User: The target is ribonuclease Z from a Flavobacteriales bacterium.

Target sequence: MKIEHSENFVIVKKDTNQLENFIISLETKINNQLRDKNMIIDLLDFSELTSDLLKLFLKLIVICQKSNNSFVIVNNHINLNEVSDEMMVVPTIQEAKDIVEMEIIERELGM

Starting minibinder: MSEEEIEKEVFRLIIEFISLAKDIKESNGDVSDKIIKLFELMIKILELLPPSERDMMLRYLIRILKRIQKKLQ

In silico complex, binder last:
Amino acid sequence: MKIEHSENFVIVKKDTNQLENFIISLETKINNQLRDKNMIIDLLDFSELTSDLLKLFLKLIVICQKSNNSFVIVNNHINLNEVSDEMMVVPTIQEAKDIVEMEIIERELGM
Amino acid sequence: MSEEEIEKEVFRLIIEFISLAKDIKESNGDVSDKIIKLFELMIKILELLPPSERDMMLRYLIRILKRIQKKLQ
Repeated sequence: MKIEHSENFVIVKKDTNQLENFIISLETKINNQLRDKNMIIDLLDFSELTSDLLKLFLKLIVICQKSNNSFVIVNNHINLNEVSDEMMVVPTIQEAKDIVEMEIIERELGM
Repeated sequence: MSEEEIEKEVFRLIIEFISLAKDIKESNGDVSDKIIKLFELMIKILELLPPSERDMMLRYLIRILKRIQKKLQ
């Protein structure tokens, strides 16, 4: 996995790892090095992503929710109508950055 | 307006939308006028955005509306 740090978030890119191995590694990072970070998960290279496979991220979403951090998934292959309301999925990295910035404002305003 | 001025105005309107949504969520009385203002703000935000940015913004604003859904019922 590739990790890019920015002021308000980190971008974690899935490379060639199997999805399950990526999720295990991501969970370890979220509990350690990336604790309390807003997360953008870049899955643009994963054309096989389905709404069922997205459910594998639910545990990580809950971890980030409990720490008041954003968790945004980036993929442009999935049908957004099939994605659960609990998940924030957008088709581009820039849209994910915009979502994180707006969610930071929500937290600052106590929404 | 310049592109920078548009971005500042959109940012200001988003803050106003979020603040109003919070006010509605915390209100104990009739919020009908505030709900109308909330939709007026949403329209203003979408009108300022280029078409390519409207879908994501609309989905985001709808997620905020869902968080105050009990007040809309």

All structures and binding effects here are computed, not measured. What does the binder mutant I15M/R59D do?

Expert: It is predicted to impair binding severely. On helix 1, M15 only grazes target I105 and L109, as I15 does. On helix 3, D59 loses the arginine's packing against target L80. An added negative charge probably suits this acidic site poorly, though neither edit is isolated.

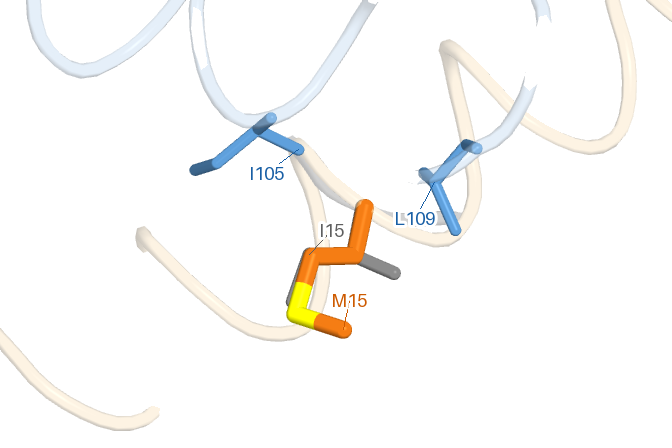
I15M beside target I105 and L109, with the old side chain gray, the new one orange and target residues blue. Throughout, dashed lines are the polar contacts of just the one model drawn; the text goes by what most predictions agree on, which may be fewer bonds.

User: What about K22D/R59L/R63K?

Expert: It scores far below the starting design. Originally, K22 rests against target G110 and M111, R59 meets target L80, and R63 hydrogen-bonds to the target's D85 backbone while lying against M88. The mutant cannot be placed reliably, so its contacts are unknown.

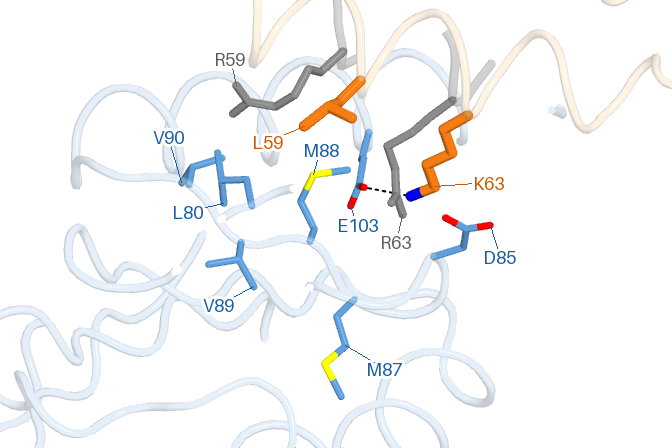
R63K and R59L with target L80, D85, M88 and neighbors.

User: And I18A/Y60V?

Expert: Predicted affinity is much lower. I18 normally contacts target E106, L109 and M111, while Y60 covers target I99 and M102 and hydrogen-bonds to E106. No dependable binding mode emerges, perhaps because the smaller side chains leave that surface unfilled.

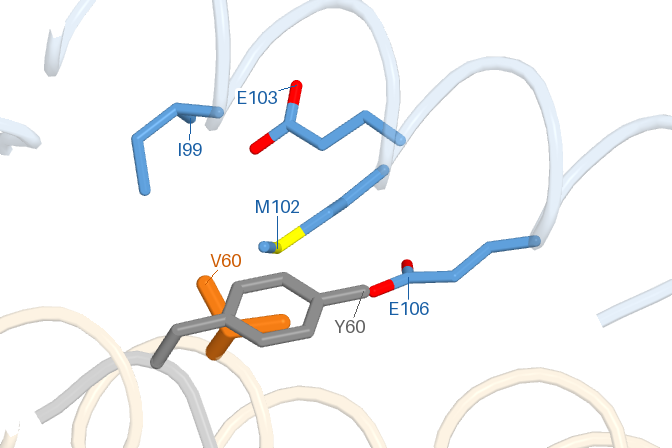
Y60V with target I99, M102, E103 and E106.

User: How does I18L/I35F fare?

Expert: It is predicted to improve binding, and both edits carry forward into a new incumbent. L18 keeps target E106 and L109 but trades M111 for I105, and binder R67 also stops packing against M111. Position 35, on helix 2, has no consistent target contact before or after. The contacts do not reveal which edit helps.

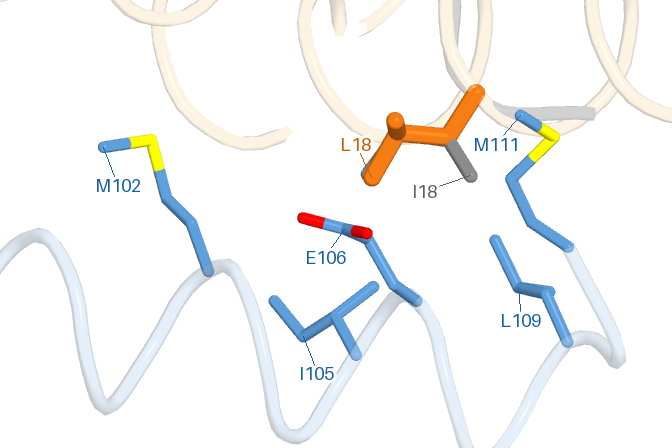
I18L with target I105, E106, L109 and M111.

User: What happens with F11D/R59K/I68K?

Expert: It is predicted to destabilize the complex greatly. In the incumbent, F11 leans on target I105, R59 hydrogen-bonds to the target's V89 backbone, and I68 brushes target M111. The mutant's placement is uncertain, but replacing hydrophobic side chains with charges is a plausible cost.

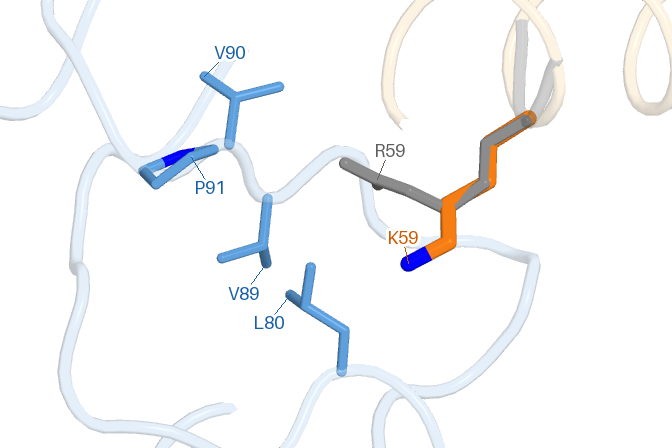
R59K with target L80, V89, V90 and P91.

User: And E40D/R63K/I64V?

Expert: It scores below the incumbent. K63 preserves the arginine's contacts with target D85 and M88 and adds a hydrogen bond to the M87 backbone, while binder L18 gains target M111. However, V64 only skims target E106, where I64 packs, and position 40 stays off the interface. Looser packing may contribute, but the contacts do not clearly explain the decline.

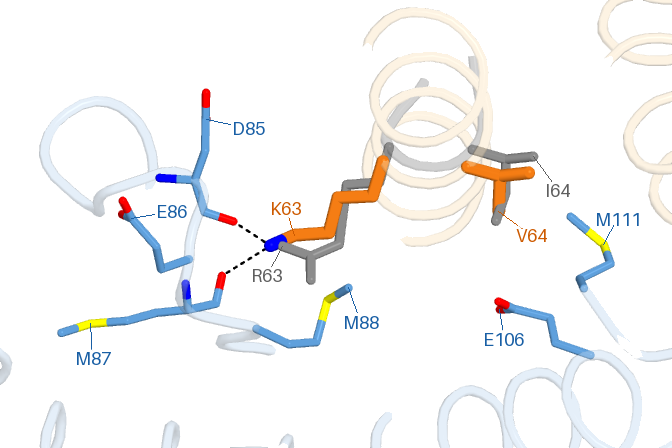
R63K and I64V with target D85, M87, M88, E106 and M111.

User: What does L18Q/R67S do?

Expert: Predicted affinity is far lower. S67 loses the arginine's salt bridge to target E106 and its hydrogen bond to the M111 backbone. Q18 bonds to the target's M102 backbone and exchanges I105 for M111, but puts a polar amide among largely hydrophobic neighbors. Binder A21 and I64 also lose their packing. The new bond apparently cannot repay these losses.

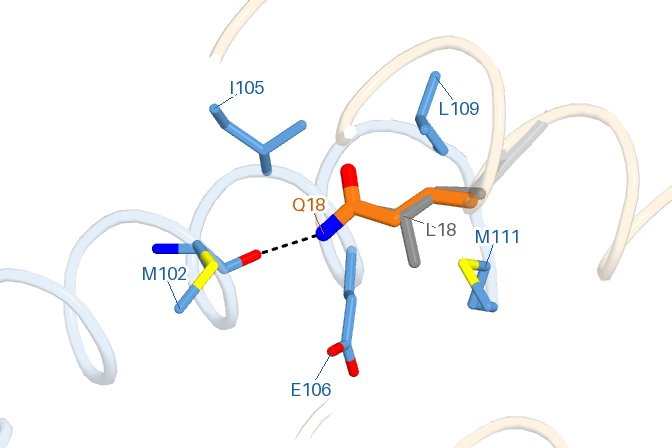
L18Q with target M102, I105, E106, L109 and M111.

User: How about K22Y/Y60E/R63F?

Expert: It is predicted to impair binding sharply. The binder shifts, and Y22 hydrogen-bonds to target E106, replacing the lysine's bond to the L109 backbone. E60 loses the tyrosine's bond to E106 and sits near target E95 and D98, where repulsion is likely. F63 still touches target M88 but cannot donate a side-chain hydrogen bond to D85. A new salt bridge from binder R59 to target E95 does not rescue the mutant.

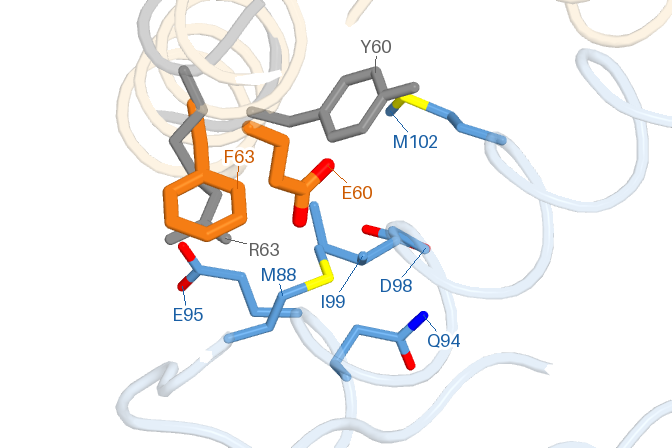
Y60E and R63F near target M88, E95, D98 and I99, with the old binder overlaid on the new pose.

User: And L18V/R63Y?

Expert: This mutant scores far below the incumbent and has no trustworthy bound structure. Valine may be too short to match the leucine's reach to target I105, E106 and L109. Tyrosine removes a positive charge and may disrupt the bond to the target's D85 backbone.

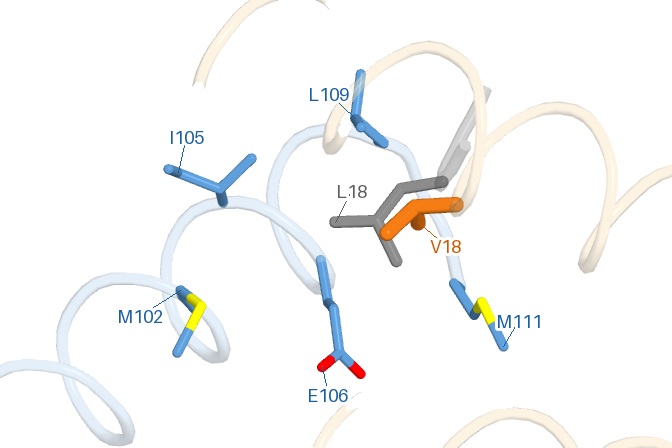
L18V with target I105, E106, L109 and neighbors.

User: What about I15T/L18I/L61Q?

Expert: It is predicted to stabilize the complex and becomes the incumbent. T15 settles against target I105, which I15 only grazes. Restored I18 keeps the leucine's partners and adds target M111, while neither L61 nor Q61 steadily engages the target. Binder F11 gains target D98 and E101, although binder E7 approaches the like-charged D98. Helix 1 may fit more closely, but no single edit can take the credit.

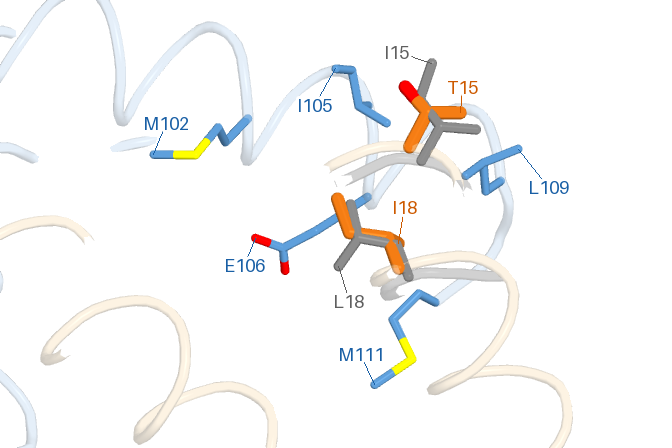
L18I and I15T with target I105, E106, L109 and M111.

User: How does K22I/K25I compare?

Expert: Predicted affinity is essentially unchanged, so the incumbent stays. I22 retains packing against target L109 and M111 but gives up G110 and the hydrogen bond to the L109 backbone. Position 25 remains at the fringe of target M111, which binder I64 now contacts. That bond seems dispensable, or else the new packing offsets its loss.

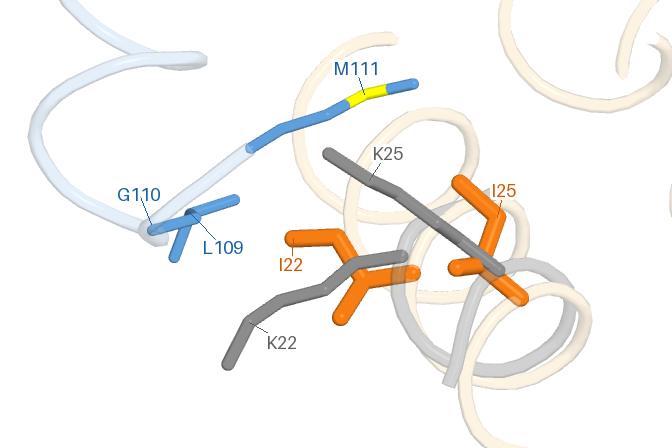
K22I and K25I with target L109, G110 and M111.

User: And F11Y/T15V/R63Q?

Expert: It is predicted to impair binding. Y11 meets target I105 in place of D98, E101 and M102, while V15 touches I105 as threonine does. Q63 loses the arginine's hydrogen bonds to the target backbone at D85 and M87, along with M88 packing. Glutamine may be too short to hold that loop, though the change at 11 could matter too.

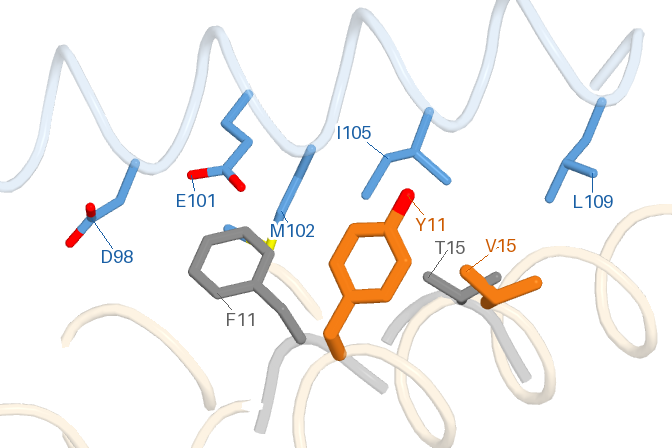
F11Y and T15V with target D98, E101, M102 and I105.

User: What does I18A/R63Y/R67F do?

Expert: It scores far below the incumbent. Its bound arrangement is unresolved, so any explanation rests on what is removed: I18's bulk against target I105, L109 and M111, R63's bonds to the target loop, and R67's salt bridge to target E106. Neutral aromatic rings are probably poor substitutes for those arginines.

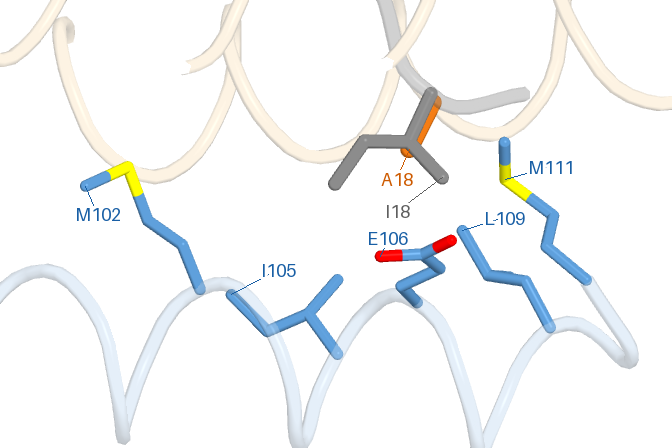
I18A with target I105, E106, L109 and M111.

User: How about T15W/M56H/R63Y?

Expert: Predicted affinity is much lower. W15 reaches beyond target I105 to E108 and L109, but binder F11 loses target D98 and E101. H56 keeps target E95 without the methionine's hydrophobic contact to I99, and Y63 keeps target M88 without the backbone bonds. These losses appear to outweigh the tryptophan's wider coverage.

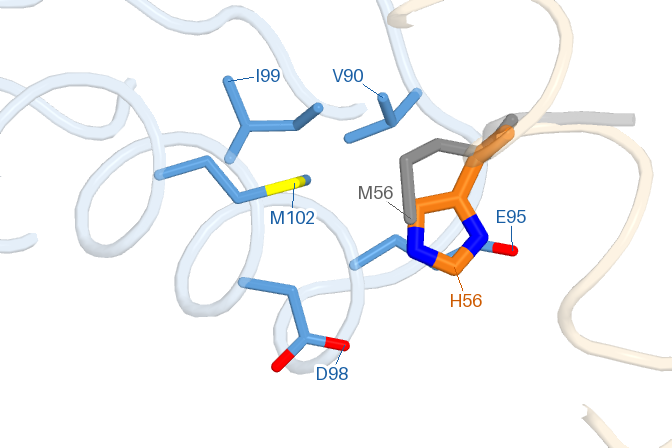
M56H with target E95, I99 and neighbors.

User: And F11M/R67E?

Expert: It is predicted to destabilize the complex. M11 retains target E101 but lets go of D98 and M102. E67 forfeits the salt bridge to target E106 and the bond to the M111 backbone, leaving only a glancing contact with M111. Both the lost ring and the charge reversal could contribute.

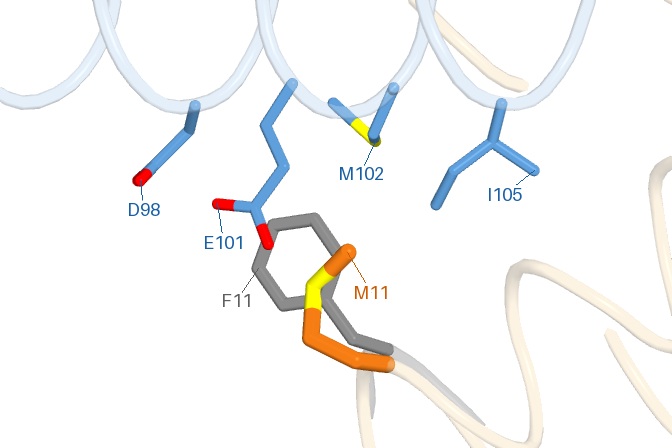
F11M with target D98, E101, M102 and I105.

User: What happens with A21H/K22D/Y60L?

Expert: It scores below the incumbent. The binder repositions, with H21 against target I105, E108 and L109 rather than M111. D22 loses the lysine's hold on the target's tail and lies near target E108, probably unfavorably. L60 still covers target I99, M102 and E106 and adds E103, but lacks the hydroxyl that bonds to E106.

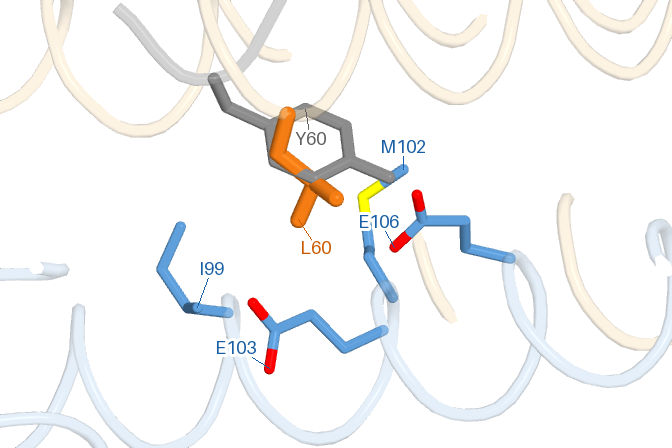
Y60L with target I99, M102, E103 and E106.

User: Which design is best overall?

Expert: The incumbent produced by I15T/L18I/L61Q, which scores far above the starting design. Because position 18 returns to isoleucine, its net edits are I15T/I35F/L61Q.

Final sequence: MSEEEIEKEVFRLITEFISLAKDIKESNGDVSDKFIKLFELMIKILELLPPSERDMMLRYQIRILKRIQKKLQ

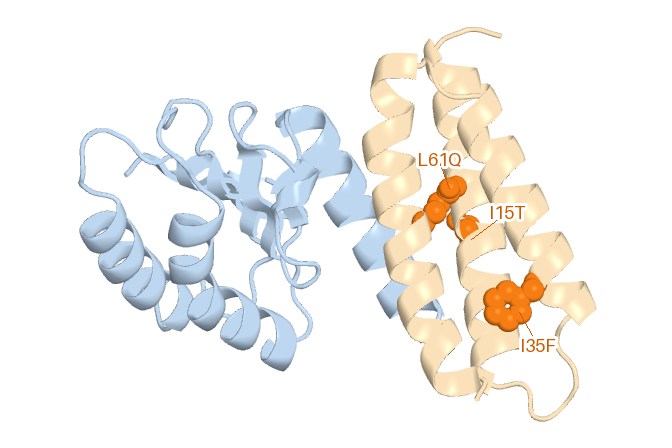
The final complex, with the target pale blue, the binder pale orange and side chains that differ from the start as orange spheres.

User: What does this target want from a binder?

Expert: The predictions favor hydrophobic packing along the target's acidic C-terminal helix, bordered by positive side chains. Since the edits come in groups, individual preferences are inferences.

On binder helix 1, they favor phenylalanine at 11 against target D98, E101 and M102, and isoleucine or leucine at 18 against target I105, E106 and L109. Compact T15 and A21 fit alongside, while position 22 accepts lysine or isoleucine.

On helix 3, they favor methionine at 56 against target I99, and tyrosine at 60 for both packing and a hydrogen bond to target E106. Arginine at 63 holds the target backbone at D85 and M87, and arginine at 67 pairs with target E106. Binder R59 and K66 extend the interface to target L80, N81 and D85.

The predictions argue against acidic residues at binder positions 11, 22, 59, 60 and 67, small or polar residues at 18, and replacing Y60, R63 or R67.